Mutating a minibinder against an Enterococcus faecalis McbB family protein

The target was an McbB family protein from Enterococcus faecalis: MYKVNPFIWHDLSEKETFFQTKLSSIIITNKNLVRMLKDLEKNEVINFEESLLSNYFRSNMINNVLVFLEENKLIKKLDIENNKVNEVLVYTDDSEFSELFDYVFSEKFTISHQSSISHLESKNMDGKLLIVFLKAFNFKEYENIVNIAKEKNVVIKIIFSYNHHIYFSSFYKR

The starting minibinder was: QFELTPRAKEAMKKALKYAILNGGDFDEPSDSYFYLFYNEKDETFELYKVFEDDDGDLIRRLIFRVR

All structures and changes in binding described here were computed predictions; none was measured.

Round 1 introduced p.Asn22Ile, p.Ser32Asn and p.Tyr33Glu into the binder. Asn22 had rested on target Leu78, Ser32 had paired backbones with target Ser170, and Tyr33 had touched target Tyr167 and Ser169. The set was predicted to be beneficial and became the baseline. Ile22 kept the leucine contact, Asn32 reached target Lys157 and Phe171, and Glu33 hydrogen-bonded to target Tyr167 and Ser170. These polar links may have secured the start of the binder's first strand.

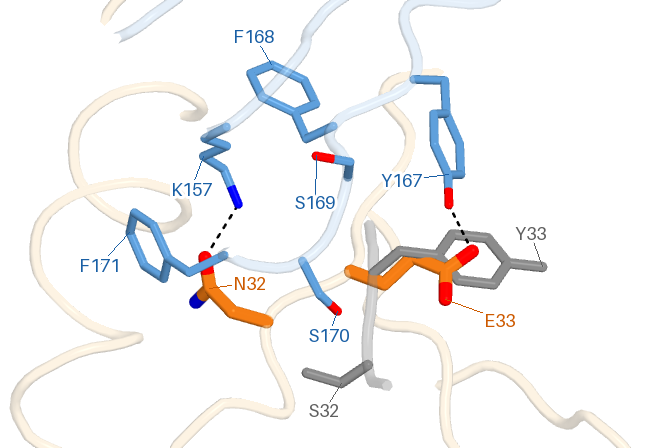
Binder p.Tyr33Glu and p.Ser32Asn near target Lys157, Tyr167 and Ser170, with old side chains gray, new ones orange and target residues blue. Dashes in these pictures mark polar contacts in a single prediction; the text counts only contacts that most of the models share.

Round 2 combined p.Leu4Tyr, p.Phe26Pro and p.Tyr35Phe. Loop residue Leu4 had only grazed target Asp94, Glu96 and Leu100, Phe26 had no lasting contact in this baseline, and Tyr35 lay against target His165. The mutations were predicted to stabilize the complex and were carried forward. Tyr4 packed against the residues leucine had grazed and hydrogen-bonded to target Asp94, Pro26 met target Phe171, and Phe35 kept its partner. Tyrosine's ring and hydroxyl plausibly suited a partly acidic, partly nonpolar patch.

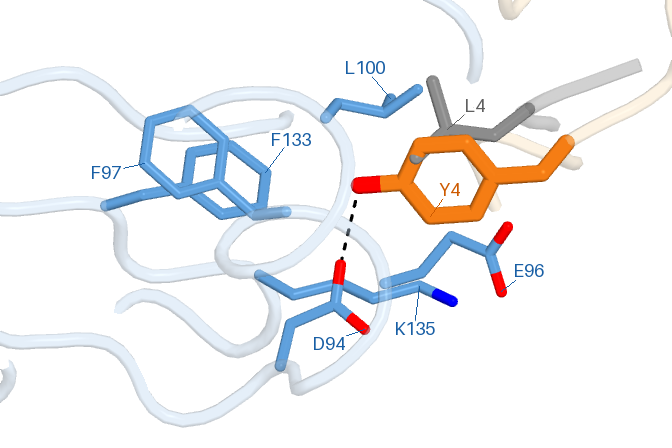
Binder p.Leu4Tyr beside target Asp94, Glu96 and Leu100.

Round 3 tried p.Phe2Pro, p.Ile20Phe and p.Asp25Ile. Phe2 had paired backbones with target Asn163, helical Ile20 sat among target Phe101, Phe105 and Ile131, and Asp25 formed a salt bridge with target Lys76. The prediction was strongly deleterious. The binder shifted, Phe20 moved toward target Phe97 and Phe168, and Ile25 met target Phe105. Proline lacks a backbone NH and isoleucine a charge, which could explain the loss of both polar links.

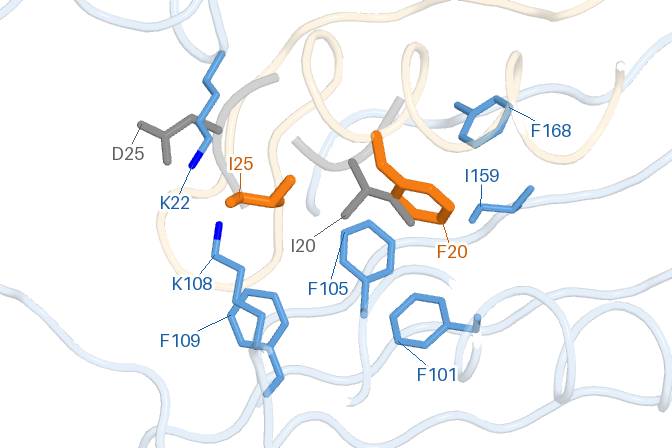
Binder p.Ile20Phe and p.Asp25Ile near target Phe101, Phe105 and Phe168, with the old binder overlaid on the new pose.

Round 4 made p.Tyr4Trp, p.Tyr38Gln and p.Phe45Gln. Tyr4 had bonded to target Asp94, Tyr38 had contacted target His164 and His165, and Phe45 had no regular partner. This was predicted to be neutral, so the baseline stood. Trp4 retained the bond and also reached target Phe97 and Phe133, while Gln38 paired backbones with target His164. Position 4 apparently accepted either aromatic hydrogen-bond donor, though opposing effects could have cancelled.

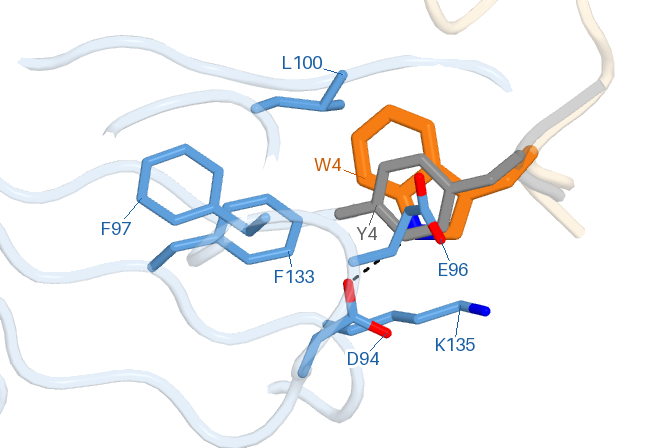
Binder p.Tyr4Trp near target Asp94, Phe97 and Phe133, with the old binder overlaid on the new pose.

Round 5 brought p.Phe2Tyr, p.Ala19Tyr and p.Leu21Phe. Phe2 had touched target Ile166; on the helix, Ala19 faced target Phe168, and Leu21 target Phe105, Lys108 and Phe109. Together they were predicted to destabilize the complex severely. Tyr2 kept its packing and Tyr19 reached target Lys157 and Ile159, but the binder moved and Phe21 merely brushed target Ile80. The larger rings may have levered the helix out of place.

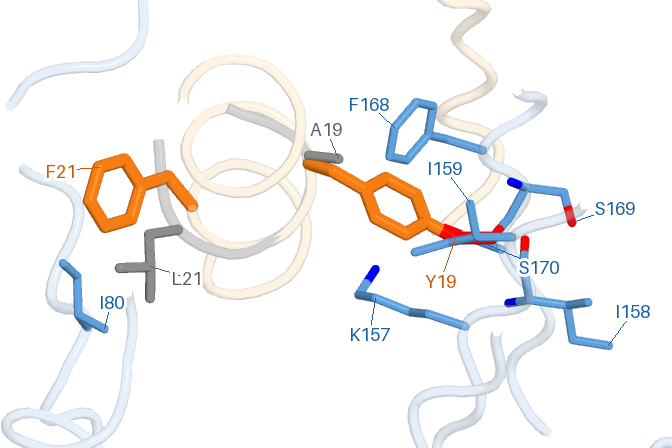
Binder p.Ala19Tyr and p.Leu21Phe with target Ile80, Lys157 and Phe168.

Round 6 tested p.Glu33Val, p.Glu40Arg and p.Leu62Lys. Glu33 had hydrogen-bonded to target Tyr167, whereas Glu40 and Leu62 had only skimmed target His164 and Glu44, respectively. The variant was predicted to be highly deleterious. In an altered pose, none of the new residues made substantial contact. Valine cannot replace glutamate's side-chain hydrogen bond, a possible cause, although the added positive charge might also have mattered.

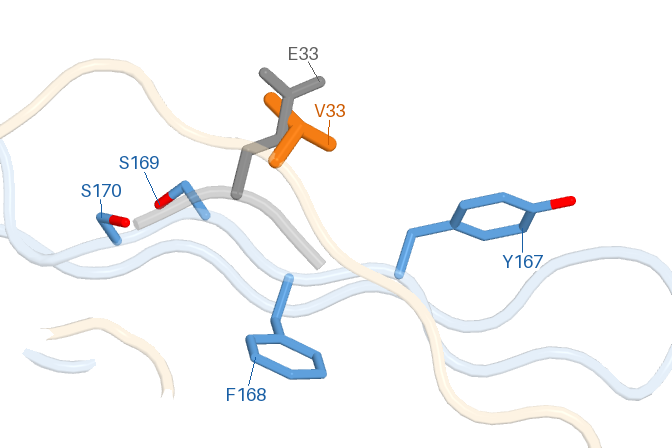
Binder p.Glu33Val beside target Tyr167 and Phe168.

Round 7 comprised p.Phe2Tyr, p.Leu16Ile and p.Ile63Tyr. Phe2 had leaned on target Ile166, Leu16 on target Phe97, Phe105 and Phe168, and Ile63 on target Ile46. Marked destabilization was predicted. The binder could not be placed reliably, so no contacts explained the result. One guess was that beta-branched isoleucine fitted poorly where the helix met the aromatic cluster.

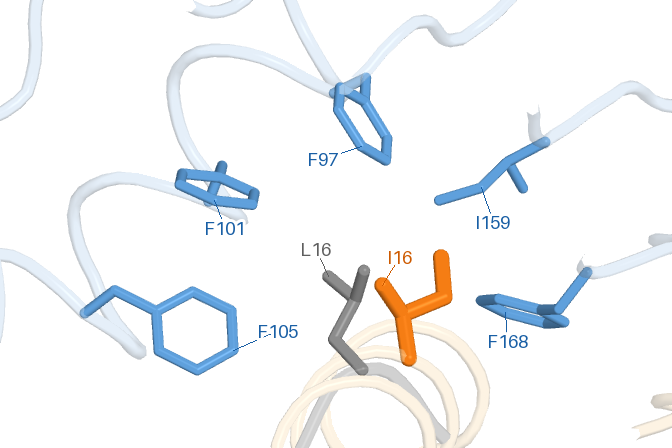
Binder p.Leu16Ile near target Phe97, Phe105 and Phe168, with the variant superimposed on the earlier pose.

Round 8 paired p.Pro29Asp with p.Arg61Glu. Loop residue Pro29 had touched target Lys173, and Arg61, on the third strand, target Glu44. The predicted effect was neutral, and neither mutation was kept. Both contacts disappeared, suggesting that they had contributed little.

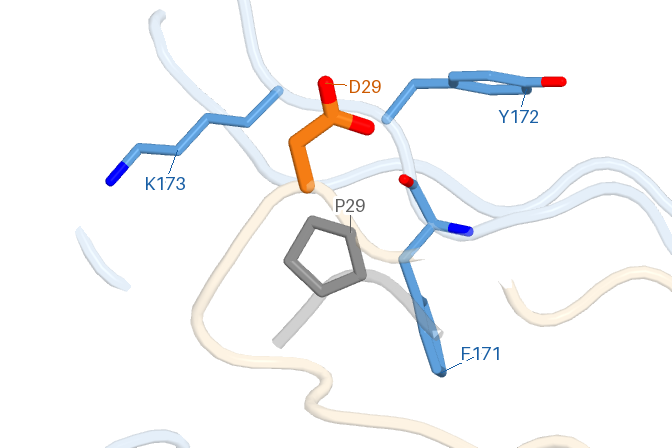
Binder p.Pro29Asp beside target Phe171, Tyr172 and Lys173.

Round 9 made p.Asp25Asn and p.Phe34His. Asp25 had formed the salt bridge with target Lys76, and Phe34 had met target Phe168 through both backbone and side chain. Predicted to be beneficial, the pair entered the baseline. Asn25 hydrogen-bonded to target Asn83, and His34 preserved both interactions. Binder Tyr18, Leu21 and Ile22 gained contacts with target Asn47, Ile80 and Met1, respectively, so the helix end may have settled more snugly.

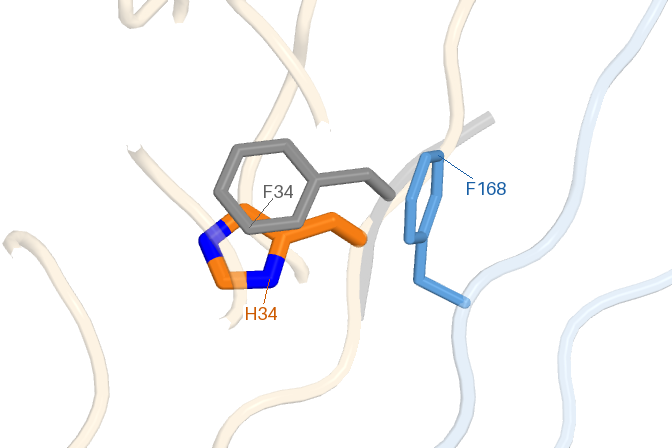
Binder p.Phe34His beside target Phe168.

Round 10 tried p.Ala19Ser, p.Ile20Phe and p.Phe37Tyr. Ala19 had abutted target Phe168, Ile20 had occupied the pocket around target Phe101, Phe105 and Ile131, and Phe37 lay on target His165. These were predicted to be deleterious. Ser19 turned to target Lys157, and Tyr37 kept its partner. Phe20 reached more of the pocket, but binder Leu21 lost target Phe105, Lys108 and Phe109, as though the ring had crowded out its neighbor.

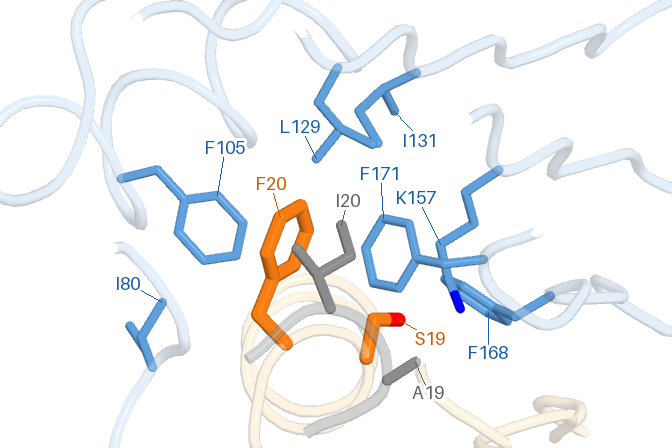
Binder p.Ile20Phe and p.Ala19Ser among target Phe105, Ile131, Lys157 and Phe168.

Round 11 combined p.Ala15Leu with p.Ala19Ser and p.Phe37Tyr. Both helical alanines had faced target Phe168, and Phe37 target His165. The complex was predicted to be greatly destabilized. All three positions kept those partners and Ser19 hydrogen-bonded to target Lys157, yet binder Met12, Tyr18 and Ile22 each lost some packing. Extra bulk over the target ring perhaps lifted the helix.

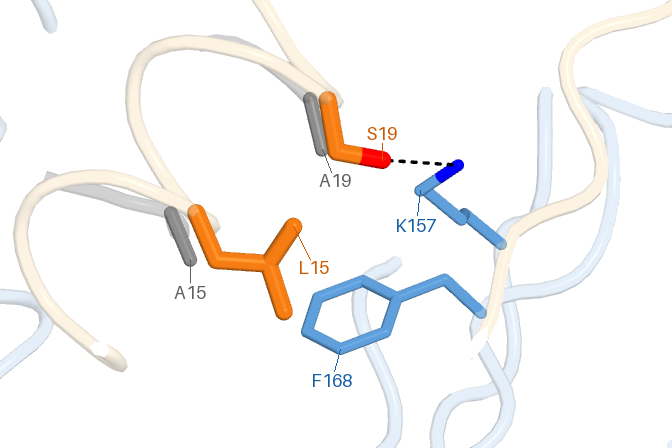
Binder p.Ala19Ser and p.Ala15Leu near target Lys157 and Phe168.

Round 12 joined p.Tyr18Ile to p.Ile20Phe. Tyr18 had hydrogen-bonded to target Asn47, while Ile20 sat in its pocket by target Phe105. This pair was predicted to be strongly deleterious. Ile18 found no lasting partner, and with Phe20 present binder Leu21 lost the same contacts as in round 10. Losing the tyrosine's bond probably compounded the crowding.

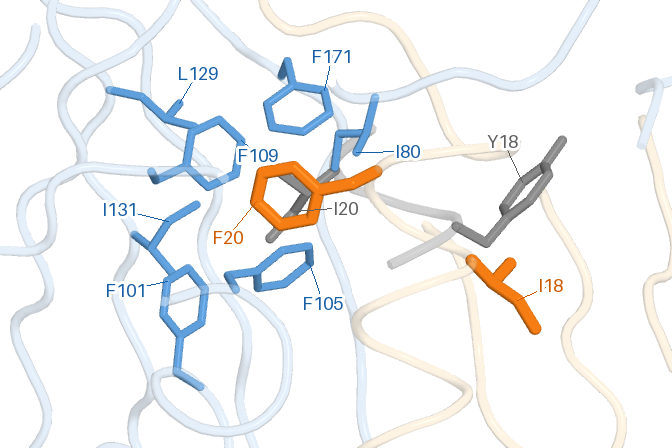
Binder p.Ile20Phe and p.Tyr18Ile with target Phe101, Phe105 and Phe109.

Round 13 took just p.Ala15Leu and p.Ala19Ser, replacing the two alanines against target Phe168. The prediction was a large destabilization. Both replacements still touched that ring, but binder Asn32 and Glu33 lost backbone hydrogen bonds to target Lys157 and Ser170. Thus p.Phe37Tyr was not needed for a penalty like that of round 11, and this helix face seemed to require a close, nonpolar fit.

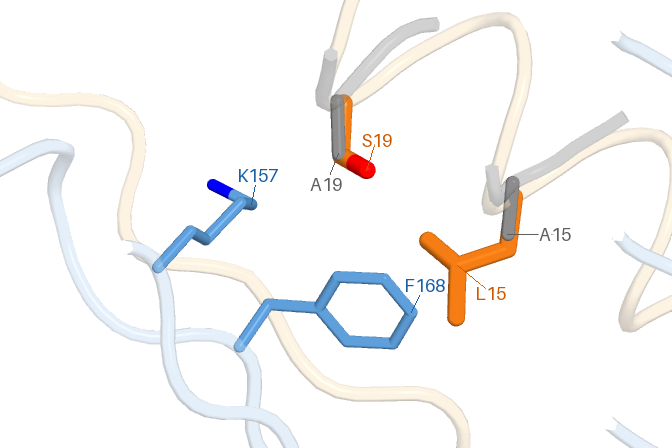
Target Lys157 and Phe168 alongside binder p.Ala19Ser and p.Ala15Leu.

Round 14 introduced p.Lys14Leu, p.Ala15Leu and p.Ile20Phe. Lys14 had no persistent contact, Ala15 touched target Phe168, and Ile20 the pocket around target Phe105. The set was predicted to destabilize the complex sharply. Leu14 remained unengaged, Leu15 hardly reached its partner, and Phe20 stayed in the pocket while binder Leu21 lost target Phe105. Shape appeared to matter more than added hydrophobicity.

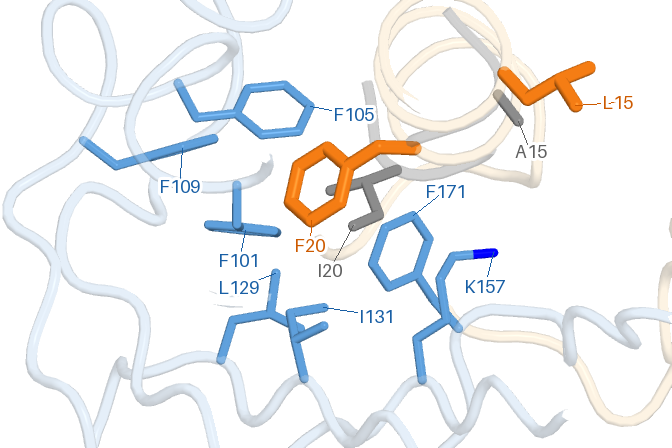
Binder p.Ile20Phe and p.Ala15Leu with target Phe101, Phe105 and Ile131.

Round 15 tested p.Ile22Gln, p.Asp31Gln and p.Glu40Asp. Ile22 had contacted target Met1 and Leu78, Asp31 had grazed target Ser170, and Glu40 had no regular partner. The outcome was predicted to be deleterious. Gln22 retained only target Leu78, while the two loop positions stayed marginal. That pointed tentatively to a nonpolar preference at position 22.

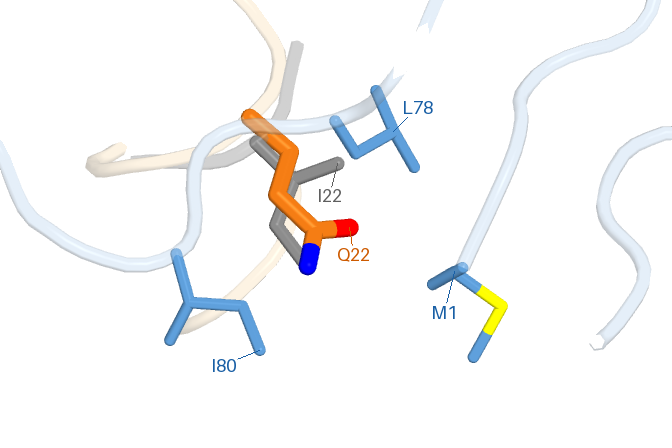
Binder p.Ile22Gln near target Met1, Leu78 and Ile80.

Round 16 brought p.Tyr4Glu, p.Leu36Gln and p.Phe51Asp. Tyr4 had lain against target Asp94, Glu96 and Leu100, Leu36 had paired with target Ile166, and Phe51 had no consistent target contact. A severely deleterious effect was predicted, and no dependable pose emerged. Glu4 might have been repelled by the acidic patch, and the other mutations might have weakened the binder's fold.

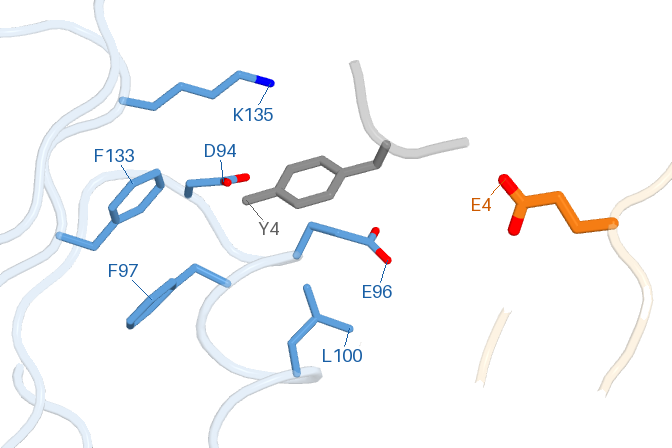
Binder p.Tyr4Glu near target Asp94 and Glu96, with the variant superimposed on the earlier pose.

Round 17 made p.Lys14Ile, p.Ala19Lys and p.Leu47Glu. Lys14 had been unengaged, while Ala19 pressed against target Phe168 and Leu47 just reached it. These were predicted to destabilize the complex greatly. The placement was too uncertain to yield contacts, but burying charges beside that ring was a plausible cost.

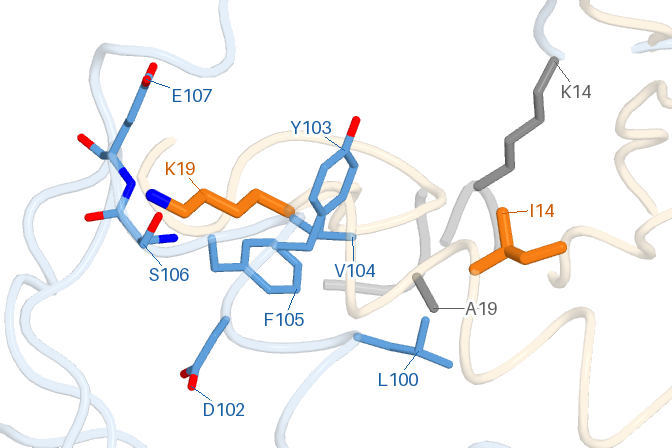
Binder p.Ala19Lys and p.Lys14Ile with target Tyr103, Val104 and Phe105, the variant superimposed on the earlier pose.

The best design overall came from round 9 and carried the mutations of rounds 1, 2 and 9. Its interface was confidently modelled, and its complex was predicted to be far more stable than the starting one.

Its sequence was: QFEYTPRAKEAMKKALKYAILIGGNPDEPSDNEHFLFYNEKDETFELYKVFEDDDGDLIRRLIFRVR

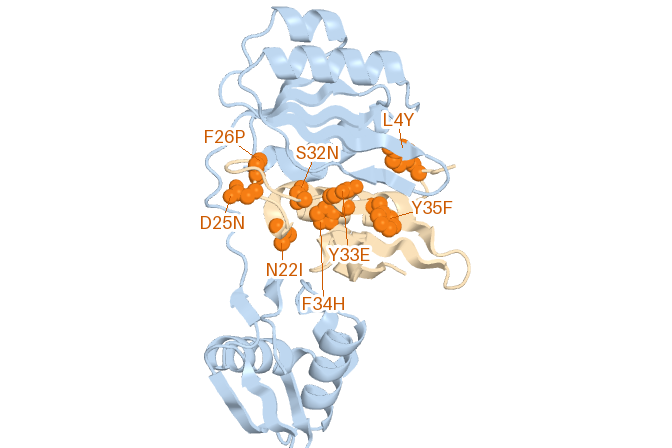
The final complex, with the target pale blue, the binder pale orange and side chains differing from the start as orange spheres.

Overall, the predictions favored a helix fitted closely to the target's aromatic surface. Binder Met12, Leu16, Ile20 and Leu21 supplied aliphatic packing across target Phe97, Phe101, Phe105 and Phe109, while small Ala15 and Ala19 left room for target Phe168. Toward the helix end, the preferred design had hydrogen-bonding Tyr18 against target Asn47 and nonpolar Ile22 against target Met1 and Leu78.

Beside the helix, they favored a strand whose His34 and Leu36 paired backbones with target Phe168 and Ile166, supported by polar Asn32 and Glu33 bonding to target Lys157 and Tyr167. In the binder's loops, an aromatic donor at position 4 suited target Asp94, and Asn25 suited target Asn83.

The predictions argued against enlarging or adding polarity to the binder's alanine pair, putting phenylalanine at 20 or 21, placing an acid at 4, or removing the hydrogen-bonding groups at 18 and 33. Because every round changed several residues, each preference for a single position remained an inference.